# Designing a nanobody against a histidine kinase domain-containing protein

The target was a histidine kinase domain-containing protein from the Terrabacteria group.

Target sequence: MEPTLFRIIQEAMNNARKHARAKNVEVAVAFQPHAVSAIVRDDGVGFDVAAAEGRLDSGRHLGMISMRERAELEKGRLEIRSQIGKGTEVRVSFEH

Starting nanobody: EVQLVESGGGLVQAGGSLRLSCVASGITFDGFYNAWYRQPPGNERDWVATIDWDRTSYADSVKGRFTVSRDNAKNTLYLQMNSLEPEDTATYYCWDFTDRIWGQGTLVTVSS

Predicted structure:
Amino acid sequence: MEPTLFRIIQEAMNNARKHARAKNVEVAVAFQPHAVSAIVRDDGVGFDVAAAEGRLDSGRHLGMISMRERAELEKGRLEIRSQIGKGTEVRVSFEH
Amino acid sequence: EVQLVESGGGLVQAGGSLRLSCVASGITFDGFYNAWYRQPPGNERDWVATIDWDRTSYADSVKGRFTVSRDNAKNTLYLQMNSLEPEDTATYYCWDFTDRIWGQGTLVTVSS
Repeated sequence: MEPTLFRIIQEAMNNARKHARAKNVEVAVAFQPHAVSAIVRDDGVGFDVAAAEGRLDSGRHLGMISMRERAELEKGRLEIRSQIGKGTEVRVSFEH
Repeated sequence: EVQLVESGGGLVQAGGSLRLSCVASGITFDGFYNAWYRQPPGNERDWVATIDWDRTSYADSVKGRFTVSRDNAKNTLYLQMNSLEPEDTATYYCWDFTDRIWGQGTLVTVSS
């Protein structure tokens, strides 16, 4: 579970650098007795998540698929929130 | 200004009920991790309950008695506390993980 969380954080940070041209990236992790949650937030250009999911051959789409698959393998939940001009947040949690 | 403001605390007899509210301003509750914590007198702040999207979890000591819920349209987190016991006496705090903000707390005193 922790290795999977780490890989998701890495991919989100890579997306912030490669696709969003973010100046700042924030990473926070919360450990609970029954769960672990993380958020990766950037101040980059943002994007339309629905449109990006529809473009199967984009690098951004492939990165989103990778993070979702990693979360699903460990029965986690992942959400990507983004809006053009408002940056991107990747939110993930796993239950123990 | 970004704030979480708890309310609904007070004095209640053992076996009674209270409903706590936490209203956010300057930020929005948007479906991610929010939680209630409590600090009994002279003790450390302890986790009570979490709501994370549509999932809820509870500390063993409150499971079955407390219910956390959230109304994103009203920007409010709730804690329904039933069958209160003197050990539930504490200051209850609202927590928002997205912006890492605590409320100021609301005192609950349960008398025997």

All structures and binding effects described here were computed; none were measured.

## 1. R100→I

Swapping R100→I in the binder's CDR3 (numbered sequentially along the chain) was predicted to be deleterious. It traded a positive charge for a branched hydrocarbon. Neither the start nor the mutant could be placed reliably on the target, so no contacts explained the drop.

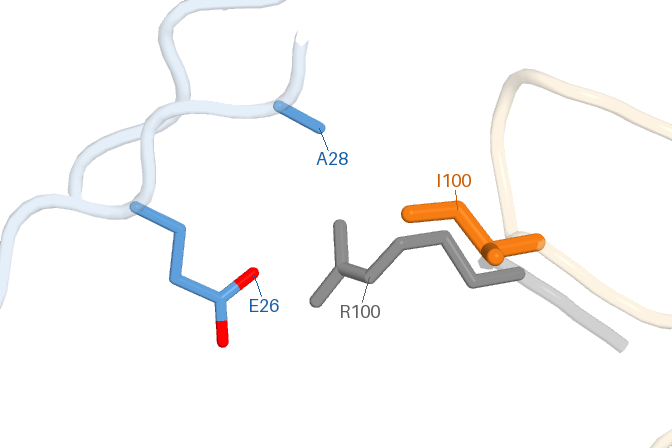
R100→I beside target E26 and A28, with the old side chain gray, the new one orange and target residues blue. These views use one predicted model apiece and draw its polar contacts as dashes; the discussion ignores those that don't recur across predictions.

## 2. D30→Y, F32→Y, T50→S, F97→I

The mutant combining D30→Y, F32→Y, T50→S and F97→I was a poorer predicted binder than the start. The swaps touched all three CDRs, removing an acid from CDR1 and a ring from CDR3. The binding mode remained uncertain, and no single swap could be blamed.

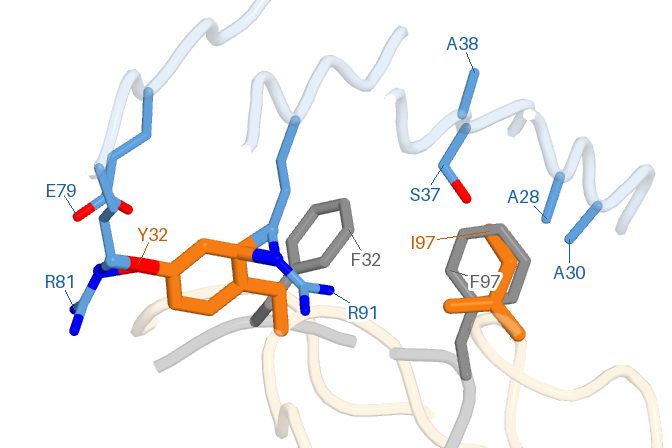
F97→I and F32→Y with target A28, A30, S37, E79 and R91.

## 3. D99→Y

The predicted effect of D99→Y was negative. A small CDR3 acid became a large neutral aromatic, but without a trustworthy complex, the lost charge and added bulk could not be told apart.

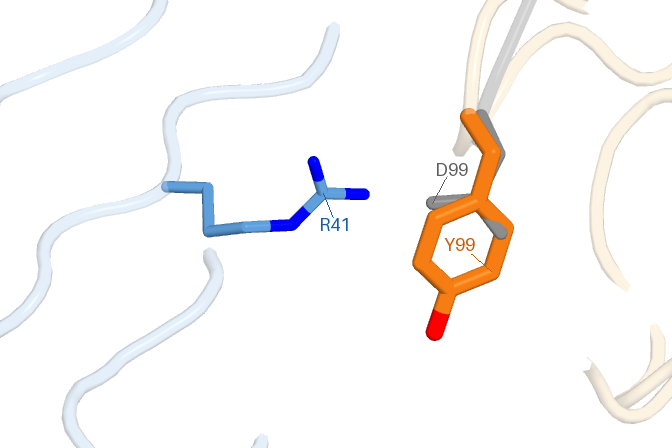
D99→Y next to target R41.

## 4. F32→S, R55→N, D99→Q, R100→W

Together, F32→S, R55→N, D99→Q and R100→W gave a mutant predicted to bind worse. Neutralizing three charged residues and removing a CDR1 ring produced no well-defined interface to interpret.

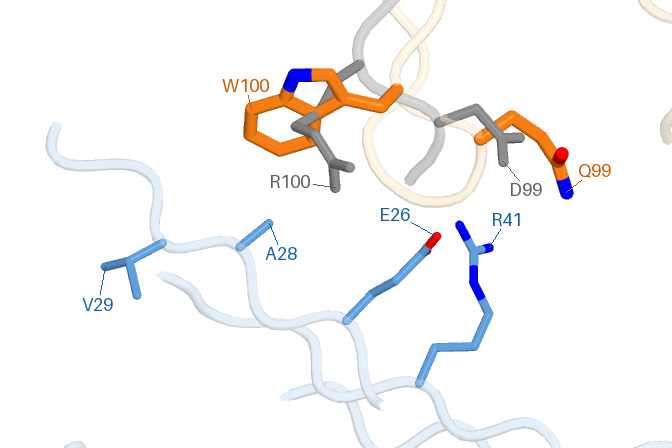
R100→W and D99→Q near target E26, A28 and R41.

## 5. F97→V

F97→V was inferior to the start by the score. Valine kept this CDR3 position hydrophobic but shortened its reach. Size or ring shape may have mattered, though no dependable contacts supported that reading.

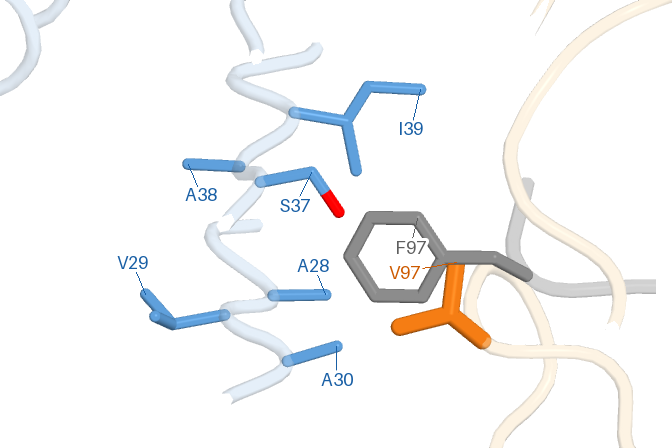
F97→V among target A28, V29, A30, S37, A38 and I39.

## 6. W53→N

With W53→N in CDR2, the nanobody was predicted to bind worse. Replacing the large indole with a small polar amide left its placement unresolved, and the start remained the best design so far.

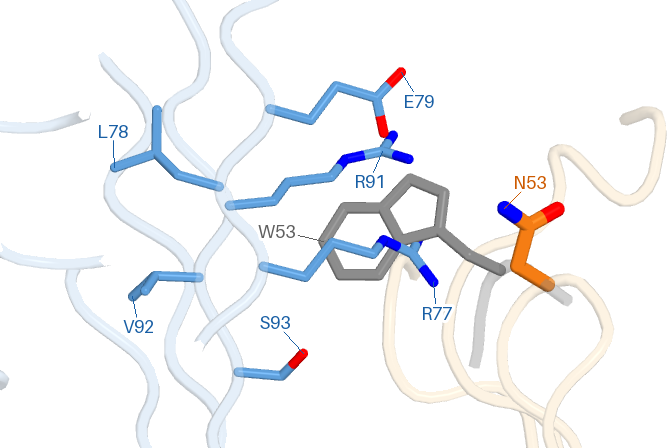
W53→N with target R77, E79, R91 and S93.

## 7. W53→F

W53→F was predicted to be beneficial, and the mutant became the best design so far. The nanobody now adopted a well-defined position, with F53 against target R77, L78, E79, R91 and S93.

Long charged side chains have hydrocarbon stems on which a flat ring can rest. Since both tryptophan and asparagine fared worse, this site plausibly suited a nonpolar ring of moderate size.

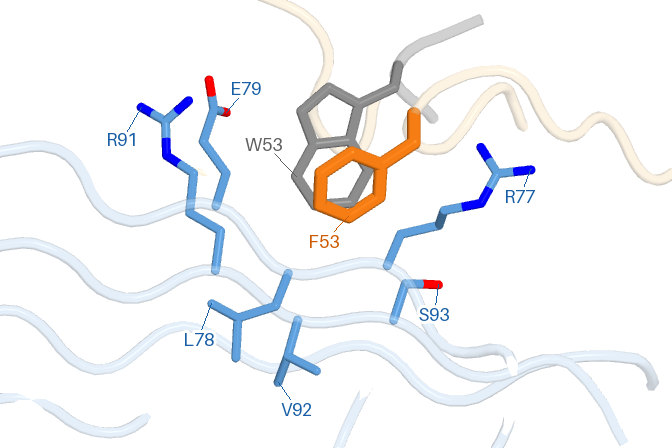
W53→F with target R77, L78, E79, R91 and S93.

## 8. Y33→Q, D52→Y, D54→W, T98→W

Adding Y33→Q, D52→Y, D54→W and T98→W made a far poorer predicted binder, with no reliable placement.

Previously, binder Y33 lay against target A30 and Q32, D52 hydrogen-bonded to target S37 and S93, and D54 formed a salt bridge with target R77. Binder T98 touched target I39 and made a backbone hydrogen bond with R41. Losing these interactions or crowding in three large aromatics could have caused the drop.

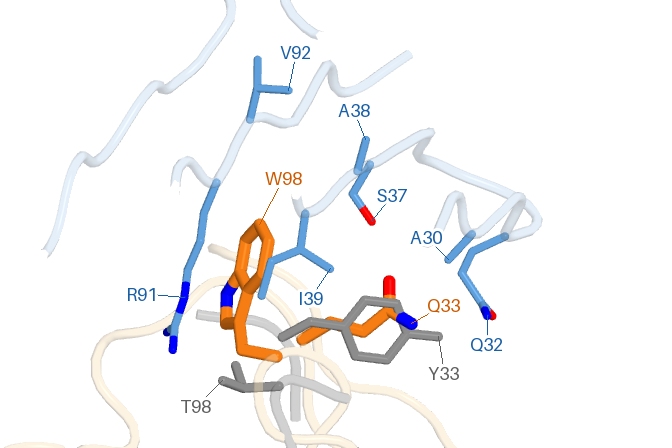
T98→W and Y33→Q near target A30, Q32, S37 and I39.

## 9. Y33→L

The Y33→L mutant was predicted to bind better, and the swap was kept alongside F53. Where tyrosine had pressed against target A30 and Q32, leucine only grazed those residues and S37. Meanwhile, binder framework residue Y37 gained a hydrogen bond to target Q32. The smaller CDR1 side chain may have helped by leaving room for that bond.

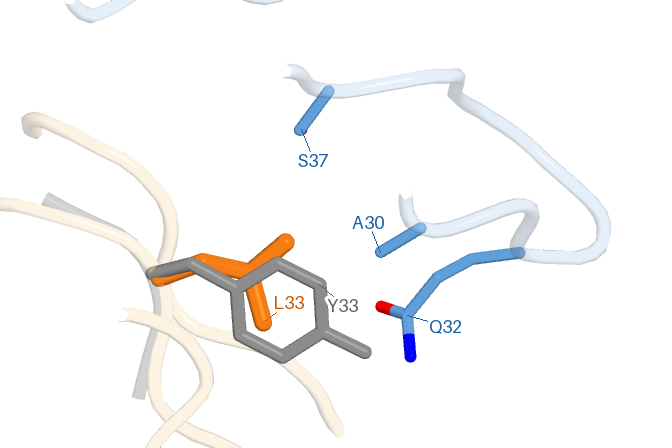
Y33→L beside target A30, Q32 and S37.

## 10. D30→G, L33→M, D52→S, F53→L

The combined predicted effect of D30→G, L33→M, D52→S and F53→L was strongly negative, and the complex became uncertain again.

Glycine removed the acid that had paired with target R81 and R91, while leucine removed the ring lying across target R77 and E79. The light contacts of binder L33 and the hydrogen bonds of D52 were also at stake, so the cause could not be isolated.

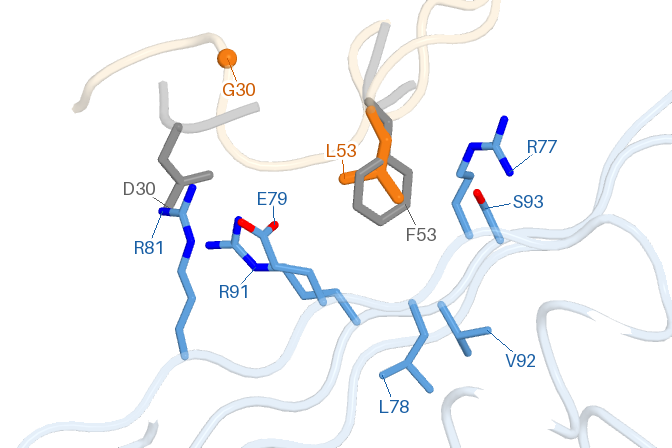
F53→L and D30→G with target R77, E79, R81 and R91.

## 11. D52→L

D52→L gave a better predicted binder and was carried forward. The CDR2 aspartate had hydrogen-bonded to target S37 and S93; leucine instead nestled against target S93 and E95. Burying a carboxylate costs hydration, and a nearby acid adds repulsion, so a nonpolar contact may have been worth more than those bonds.

Elsewhere, binder D30 lost its packing and salt bridge with target R81 but gained a backbone hydrogen bond with R91. Binder T98 gained contact with target I39, and F53 lost contact with target S93.

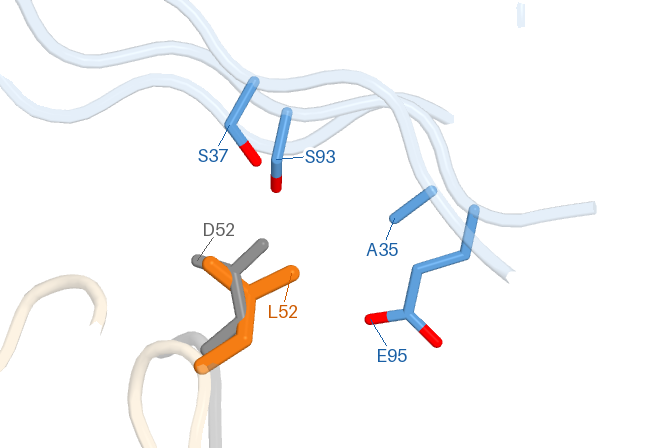
D52→L among target A35, S37, S93 and E95.

## 12. D99→E

D99→E was predicted to be neutral and was not adopted. Either acid formed a salt bridge with target R41, suggesting that the flexible arginine tolerated both lengths. Binder D30 lost its backbone hydrogen bond with target R91 at no evident net cost.

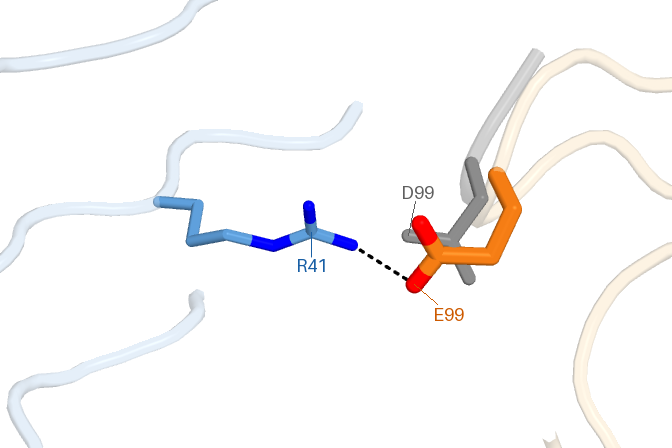
D99→E next to target R41.

## 13. N34→E, T56→P, T98→P, D99→E

The mutant carrying N34→E, T56→P, T98→P and D99→E was superior by the score and became the best design so far.

Binder positions 34 and 56 made no consistent target contact before or after. P98 kept the backbone hydrogen bond with target R41 but gave up threonine's contact with I39, and E99 preserved the salt bridge to target R41.

Further away, binder F53 picked up target V92 and S93. Binder D30 regained its salt bridge with target R81 and left the like-charged E89, while losing backbone hydrogen bonds with R81 and R91. Prolines restrict the backbone and may have steadied the loops, but no swap could be credited individually; D99→E alone had been neutral.

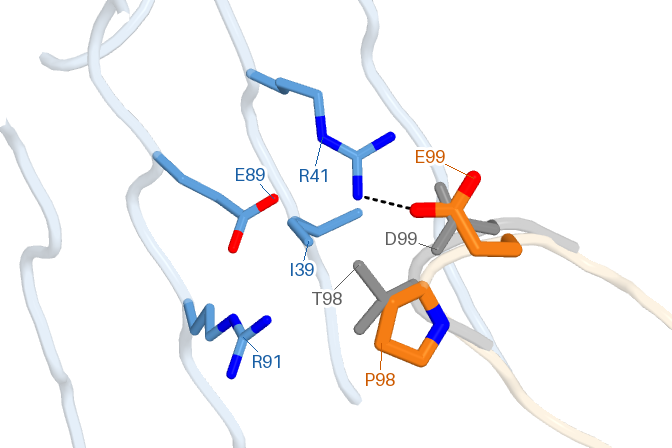
T98→P and D99→E with target I39, R41, E89 and R91.

## 14. F32→L, L33→F, Y58→F, F97→L

F32→L, L33→F, Y58→F and F97→L were together predicted to be severely deleterious, leaving no credible binding mode.

Binder F97 had covered target A28, V29, A30, S37, A38 and I39, and F32 had rested on target I39 and R91. Leucines may have filled those surfaces poorly. The mutant also returned a ring to position 33, where leucine had beaten tyrosine, and removed the hydroxyl from Y58, which had only brushed target H34. Their separate contributions remained unknown.

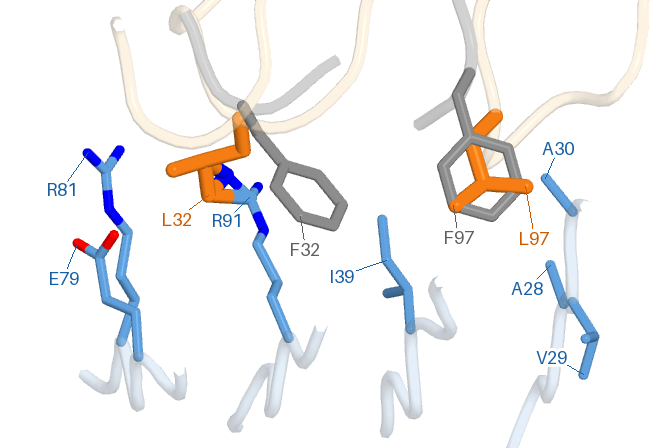
F97→L and F32→L near target A28, A30, I39 and R91.

## 15. F32→Y

F32→Y left predicted binding about the same, so F32 stayed. Tyrosine retained the contacts with target I39 and R91 and added hydrogen bonds to target S93 and the backbone of A38 and V92. However, binder F53 lost its contacts with target R91, V92 and S93. That loss, along with the cost of burying a hydroxyl, may have cancelled the gain.

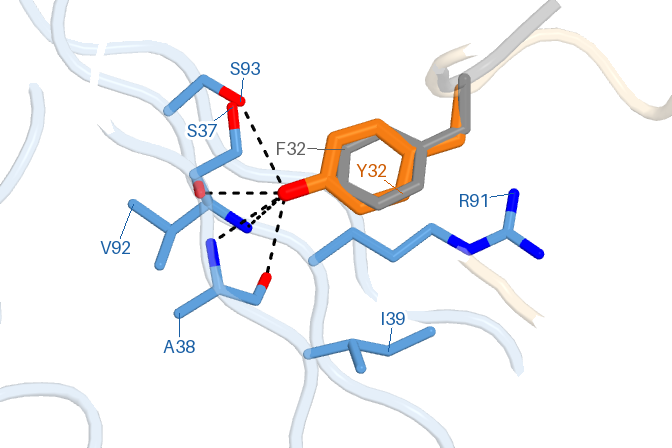
F32→Y among target A38, I39, R91, V92 and S93.

## 16. W95→E

With W95→E, the nanobody was predicted to bind far worse. The CDR3 tryptophan had leaned on target A30, whereas glutamate found no lasting partner.

Binder L52 also lost contact with target E95, and F97 with target S37. Binder P98 gained contact with target I39 but lost its backbone hydrogen bond with R41. These scattered changes suggested that W95 also supported the surrounding loops.

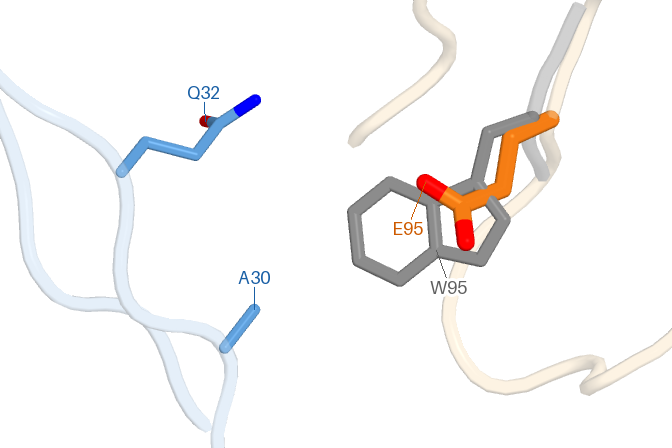
W95→E beside target A30 and Q32.

## What this target wants from a binder

The best design overall was mutant 13, predicted to bind far better than the start. It carried Y33→L, N34→E, D52→L, W53→F, T56→P, T98→P and D99→E.

Final sequence: EVQLVESGGGLVQAGGSLRLSCVASGITFDGFLEAWYRQPPGNERDWVATILFDRPSYADSVKGRFTVSRDNAKNTLYLQMNSLEPEDTATYYCWDFPERIWGQGTLVTVSS

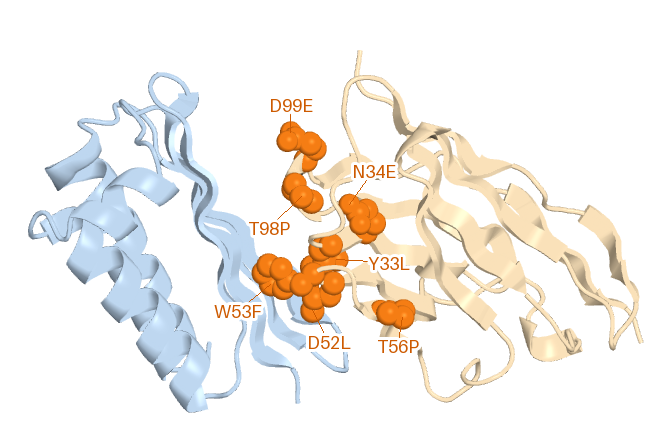
The whole final complex, with the target pale blue, the binder pale orange and side chains that differ from the start as orange spheres.

The predictions favored hydrophobic side chains laid across the target's strands. Binder F97 and W95 covered the small residues around target A30, F53 lay along target R77, E79 and R91, and L52 met target S93 and E95. Binder position 32 accepted either phenylalanine or tyrosine, while position 33 did better with leucine than tyrosine.

Charged partners surrounded that core: binder D30 with target R81 and R91, either acid at 99 with target R41, R55 with target E95, and R100 with target E26. Binder Y37 and T50 hydrogen-bonded to target Q32, W47 rested on target P33 and H34, and P98 made a backbone hydrogen bond with target R41. Most of these were never tested individually.

The predictions argued against an acid at binder position 52 or 95, and against tryptophan or asparagine at 53. Less firmly, they disfavored shrinking F97 or removing the charges at 99 and 100. Overall, they favored well-fitted nonpolar contacts over simply adding hydrogen bonds.